# Mutating a helical minibinder against an IclR-type helix-turn-helix protein

The target is an HTH iclR-type domain-containing protein from Mycobacteriaceae: MLSVKAFRGGSHPLSHFRHENGMTQAPIDSPVSAAPGSQTLARGLQALQLVAEAKGGLTIQHVADHIGVHRTIAYRLLSTLASYRLVAKAEDGRFRAAAGLAALGASFDNN

The starting binder has 69 residues: SEIERKIADTREWQAETREDIAFFKELLAKAKKAGNEAGIAEFAGEIAEDQQRLKRIKRRIEALQAMLQ

Folding the sequences together gives this model.
């Protein structure tokens, strides 16, 4: 992933200029010029990485702040990840990596 | 001191839990207005878990404060 810099310090429409995919209107749920059709998945994967890398786990608010989405969106991402046992809500209310992640890691090593 | 650090950490945990309760109460209210029965059950369950967690947190703060005397 190319990490260029803080998304923007001003209000210029740079992301709009480079995202031409022939549509009649820009997607309202795409605040940055990311690859078409992958934004929700990208946000879910980012949430997974954040939780897996955090030693003490993360709250819903921590994830929302880092990804730059509303808490409702962050909750839905975390709930989806939890349904696949990739994260789990711990006794302290924070989300941490769960056993399903280790199982996926073992599968990726089979090649 | 070590006890004072533990109190500060536990108060942060308390604030986080209160924020989650407020969040789920907002979602519960929206689910009720929409007649979303699955959402009502889901968010009420999250609130109940957080409320139990908050009770444990309050007891921990009280115990730590007693040790500071």
């Amino acid at each position: 992933m190319l990490s260029v810099k803080a998304f923007r310090g001003g209000s210029h429409p740079l992301s709009h200029f480079r995202h031409e995919n022939g549509m009649t209107q820009a997607p309202i749920d795409s605040p940055v010029s990311a690859a078409p059709g992958s934004q929700t998945l990208a946000r879910g994967l980012q949430a997974l990485q954040l939780v897996a890398e955090a030693k003490g786990g993360l709250t819903i608010q921590h994830v929302a702040d880092h990804i730059g989405v509303h808490r409702t969106i962050a909750y839905r991402l975390l709930s989806t990840l939890a349904s696949y046992r990739l994260v789990a809500k711990a006794e302290d209310g924070r989300f941490r990596a769960a056993a399903g992640l280790a199982a996926l890691g073992a599968s990726f090593d089979n090649n | 001191s070590e006890i004072e650090r533990k109190i500060a950490d536990t108060r942060e945990w308390q604030a986080e839990t209160r924020e989650d309760i407020a969040f789920f109460k907002e979602l519960l209210a929206k689910a009720k207005k929409a007649g979303n029965e699955a959402g009502i059950a889901e968010f009420a369950g999250e609130i109940a878990e957080d409320q139990q967690r908050l009770k444990r947190i309050k007891r921990r703060i009280e115990a730590l404060q007693a040790m500071l005397q």

The site on the target has two parts. One is helical and includes Ile60, Arg71, Thr72 and Tyr75. The other is a pair of strands, with Lys89, Ala90, Gly93 and Arg94, joined by a loop at Glu91 and Asp92. The binder lays its first two helices across both. All structures and binding outcomes here are computed predictions, and none has been measured.

Each design is made from and compared with the best so far, which we call the template.

## Glu46 to Arg and Asp50 to Asn

This pair of mutations is predicted to bind far worse. Both original acids, on the binder's second helix, form salt bridges with target Lys89, and without them no reliable complex emerges. Removing two negative charges and adding a positive one beside a lysine is probably unfavorable, though we cannot apportion the damage.

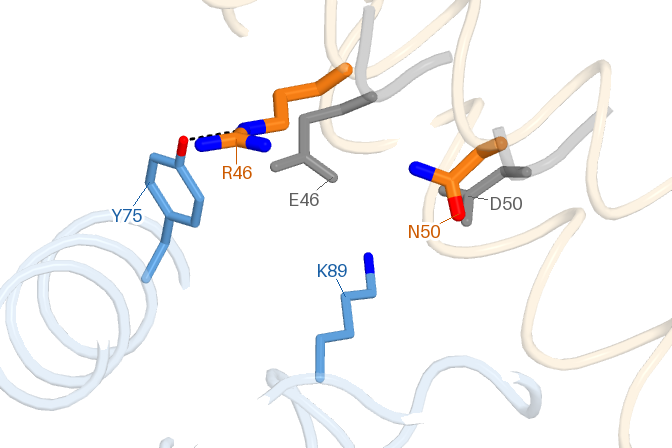
Binder Glu46 to Arg and Asp50 to Asn near target Tyr75 and Lys89, with old side chains gray, new ones orange and target residues blue. Only one of the repeated predictions is pictured each time, with dashes for its possible hydrogen bonds; some don't hold up in repeat predictions, and the text doesn't count them.

## Ala15 to Pro

Predicted affinity increases, and this becomes the template. Neither residue at this first-helix position keeps contact with the target, so the contacts offer no explanation. Proline usually strains a helix, which makes this a result to generalize cautiously.

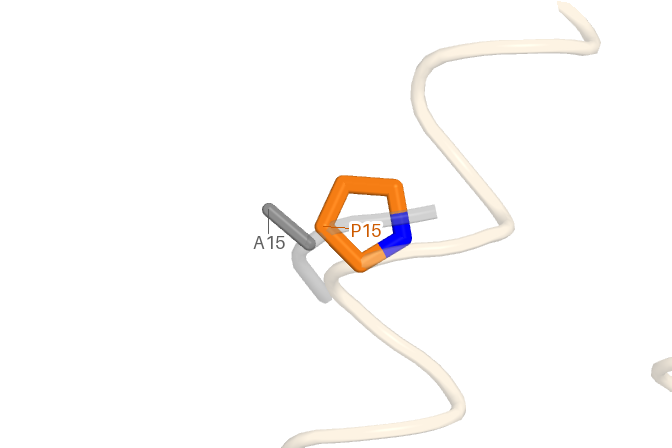
Binder Ala15 to Pro, with no target residue near enough to draw.

## Arg53 to Lys

The lysine design scores far below the template. From the second helix, Arg53 packs against target Gly93 and hydrogen-bonds to the backbone of Glu91, despite the like charge of Lys89 nearby. With lysine, the binder's placement becomes uncertain. Charge is conserved, so the arginine's longer reach and flat, hydrogen-bonding guanidinium group are probably what matter.

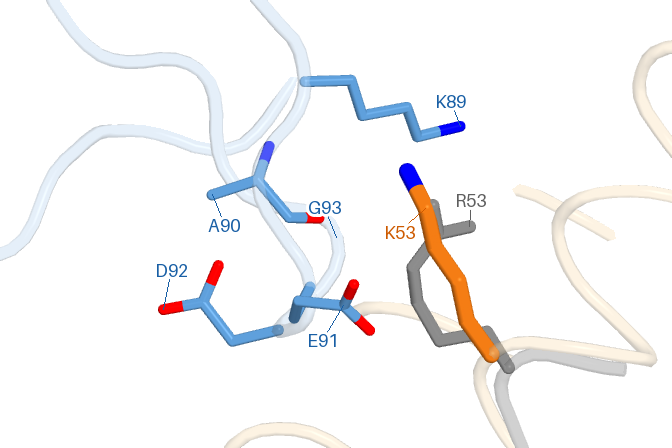
Binder Arg53 to Lys, overlaid on the earlier pose beside target Lys89 through Gly93.

## Arg53 to Ile

Isoleucine makes a much poorer predicted binder. It packs against target Glu91, Asp92 and Gly93, but its side chain cannot hydrogen-bond to their backbone. Elsewhere, binder Glu12 loses its salt bridge to target Arg94 and binder Phe23 leaves target Ile60. New contacts, from binder Asp20 to target Arg71 and binder Arg56 to target Glu91, apparently do not compensate.

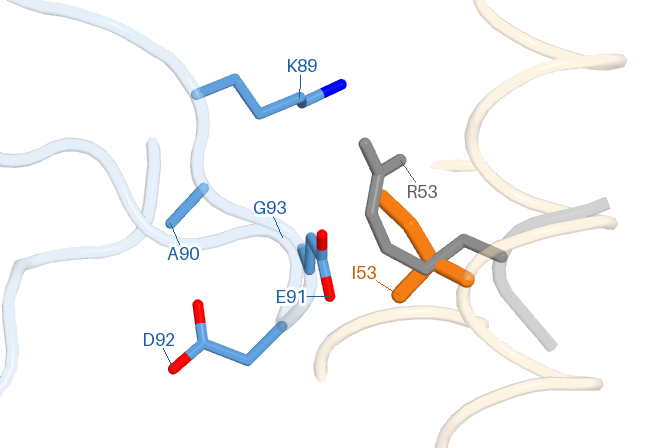
Binder Arg53 to Ile beside target Lys89 through Gly93.

## Glu26 to Gln

Predicted affinity is essentially unchanged, and the template keeps Glu26. This first-helix acid forms a salt bridge with target Arg71, whereas glutamine makes no lasting contact. That ion pair seems to contribute little.

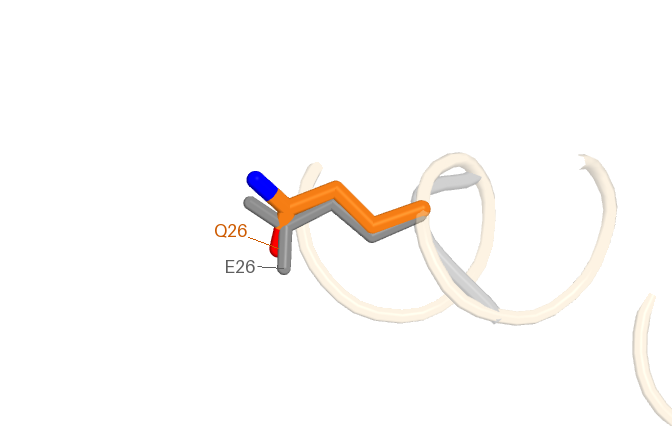
Binder Glu26 to Gln, with the old binder overlaid on the new pose and no target residue in range.

## Trp13 to Tyr and Glu49 to Lys

Together these outperform the template in silico, and both are carried forward. On the first helix, Trp13 packs against target Asp92, while tyrosine reaches both Asp92 and Arg94. Position 49, on the second helix, has no persistent target contact either way. Binder Asp20 also gains a salt bridge to target Lys89, and binder Arg53 now packs on target Glu91. The smaller ring may settle better against the loop, but neither mutation is tested alone.

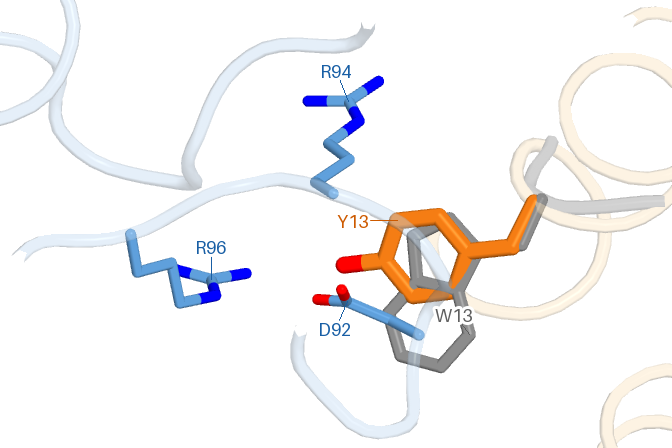
Binder Trp13 to Tyr beside target Asp92, Arg94 and Arg96.

## Pro15 to Ala

Restoring alanine scores about level with the template, so proline stays. Again neither residue engages the target. Whatever proline offered earlier is not evident in this background.

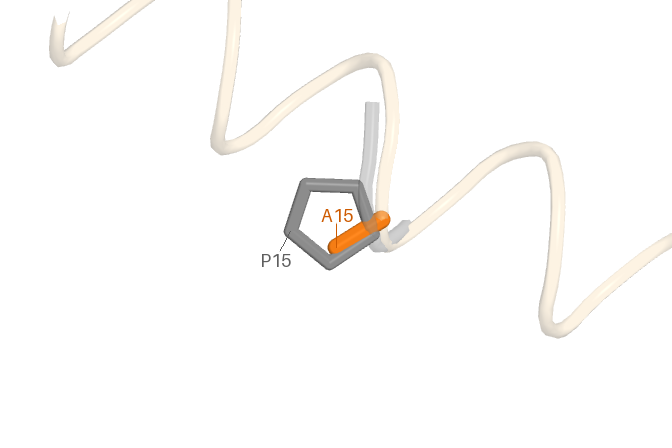
Binder Pro15 to Ala, with no target residue close enough to show.

## Glu42 to Asp and Phe43 to Ile

Predicted affinity decreases sharply. In the template, both second-helix residues pack on target Tyr75, and Glu42 also hydrogen-bonds to it and pairs with target Arg76. The variant has no dependable pose. A shorter acid and the loss of an aromatic ring could each leave the tyrosine poorly held.

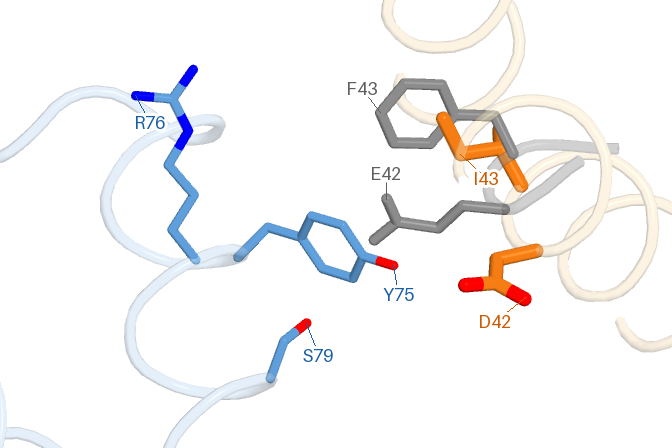
Binder Glu42 to Asp and Phe43 to Ile near target Tyr75, Arg76 and Ser79.

## Arg53 to Glu

This charge reversal is predicted to bind much worse. Arg53 now packs on target Lys89, Glu91 and Gly93 and hydrogen-bonds to the backbone at Ala90 and Glu91. Glutamate might seem a natural partner for Lys89, yet no convincing complex forms. The likely problem is that a carboxylate cannot donate hydrogen bonds to backbone carbonyls.

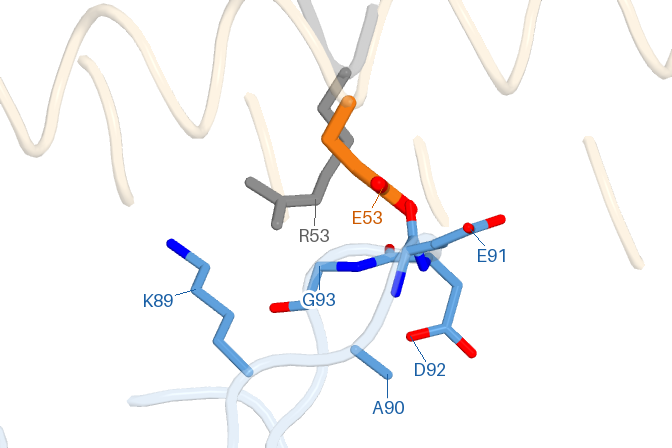
Binder Arg53 to Glu, superposed on the earlier pose at target Lys89 through Gly93.

## Glu16 to Asp

The aspartate design underperforms badly in silico. Like glutamate, it packs on target Thr59 and forms a salt bridge with target Arg94 from the first helix. The changes lie elsewhere: binder Arg53 loses its hydrogen bond to the backbone of target Glu91, and binder Arg56 engages that residue's charge. Perhaps the shorter side chain keeps its partners only by shifting the binder.

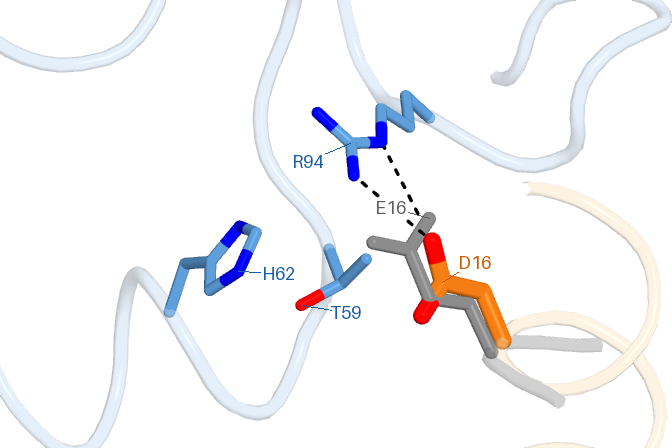
Binder Glu16 to Asp among target Thr59, His62 and Arg94.

## Arg53 to Lys in the current template

Here too lysine is a far poorer predicted binder. Arginine's hydrogen bonds to the backbone of target Ala90 and Glu91 give way to an ill-defined pose, supporting the idea that positive charge alone is insufficient.

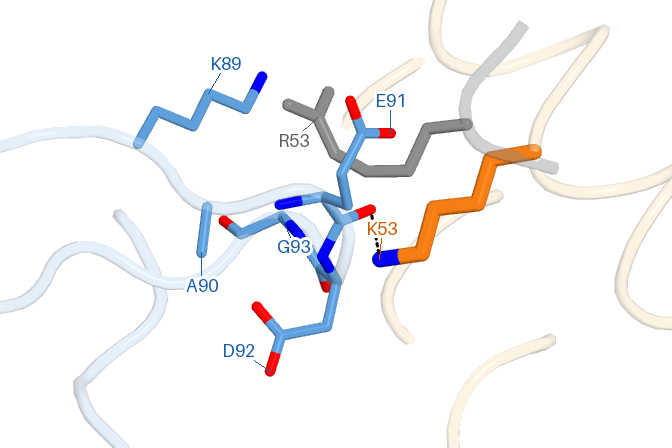
Binder Arg53 to Lys near target Lys89 through Gly93.

## Phe23 to Met and Glu42 to Trp

The combination scores far below the template. Phe23, on the first helix, packs against target Ile60, Arg71, Thr72 and Tyr75, and methionine keeps all but Ile60. Trp42 still hydrogen-bonds to target Tyr75 but lacks the glutamate's packing there and its salt bridge to target Arg76. Binder Phe43 also comes off the tyrosine, and target Arg71 trades binder Glu26 for Glu19 and Asp20. Looser packing over the helical patch is a plausible cause, to which either mutation may contribute.

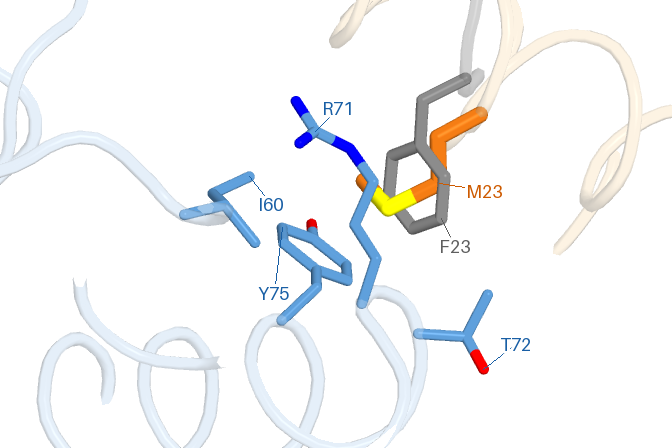
Binder Phe23 to Met against target Ile60, Arg71, Thr72 and Tyr75.

## Ile57 to Phe

Phenylalanine is predicted to bind better and joins the template. Ile57, on the second helix, only grazes target Asp92, whereas the ring packs against it. The larger side chain presumably closes a gap beside the loop, outweighing the lost packing of binder Arg53 on target Glu91.

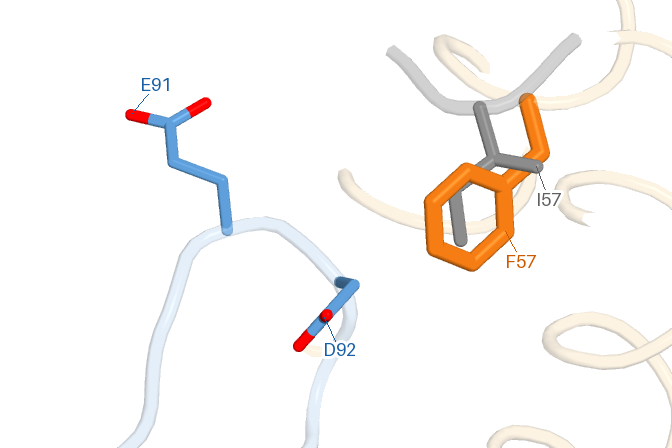
Binder Ile57 to Phe next to target Glu91 and Asp92.

## Asp20 to Asn

Predicted affinity decreases steeply. The first-helix aspartate forms a salt bridge with target Lys89, while asparagine merely brushes Ile60, Lys89 and Gly93. The two side chains are nearly the same size, which points to the charge. Binder Glu46 picks up a salt bridge to the lysine, but seems a poor replacement.

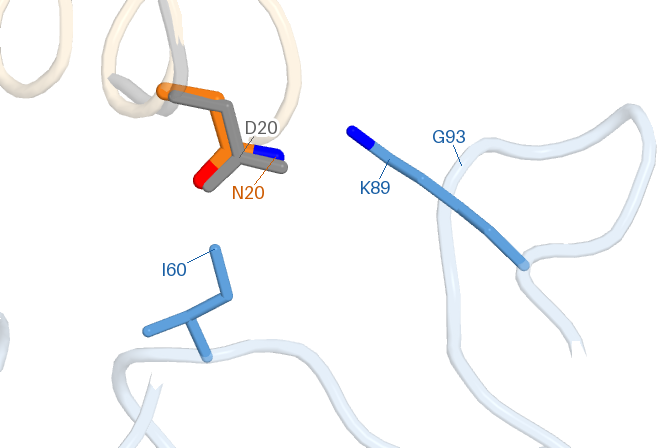
Binder Asp20 to Asn near target Ile60, Lys89 and Gly93.

## Asp20 to Gln and Arg53 to Tyr

This design is predicted to bind far worse. It gives up both the salt bridge to target Lys89 and the arginine that hydrogen-bonds to the backbone of target Ala90, and no trustworthy pose remains. Other single mutations at each position are costly, so both may contribute.

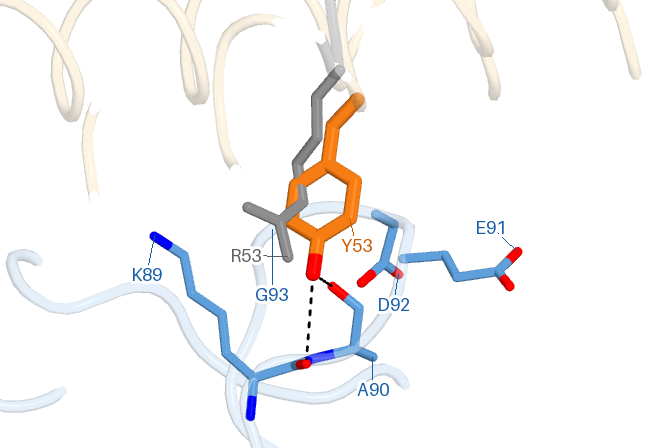
Binder Arg53 to Tyr beside target Lys89 through Gly93.

## Glu19 to Leu

Leucine scores much the same as the template and is not kept. On the first helix, Glu19 makes only glancing contact with target Arg71, while leucine packs on target Gln61. The added contact brings no evident benefit.

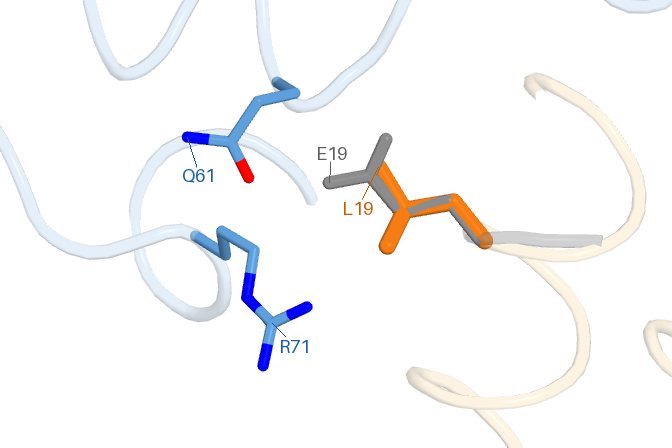
Binder Glu19 to Leu near target Gln61 and Arg71.

## The final design

The best design carries Trp13 to Tyr, Ala15 to Pro, Glu49 to Lys and Ile57 to Phe. It is predicted to bind far better than the starting binder, with a confidently modelled interface.

Its sequence is: SEIERKIADTREYQPETREDIAFFKELLAKAKKAGNEAGIAEFAGEIAKDQQRLKRFKRRIEALQAMLQ

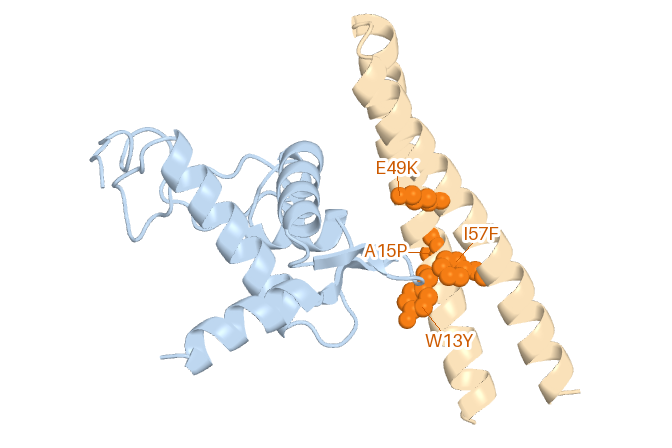
The final complex, with the target pale blue, the binder pale orange and the mutated side chains as orange spheres.

## What this target wants

At the strands and loop, the predictions favor arginine at binder position 53, hydrogen-bonding to the target backbone. Lysine, isoleucine and glutamate all fare much worse there. They also favor acids around target Lys89, notably binder Asp20 and probably Asp50, and the full length of binder Glu16 toward target Arg94. Aromatic rings suit the surface at target Asp92, with direct support for binder Phe57 and support for Tyr13 only as part of a pair.

On the helical patch, the predictions favor keeping binder Phe23, Glu42 and Phe43 around target Tyr75, although that evidence comes from double mutations. Binder Phe24 packs there too but is untested. Positions 19 and 26 tolerate the substitutions tried, and the case for Pro15 is weak. Above all, avoid assuming that a conservative mutation is safe: Arg53 to Lys, Glu16 to Asp and Asp20 to Asn each cause a large loss of predicted affinity.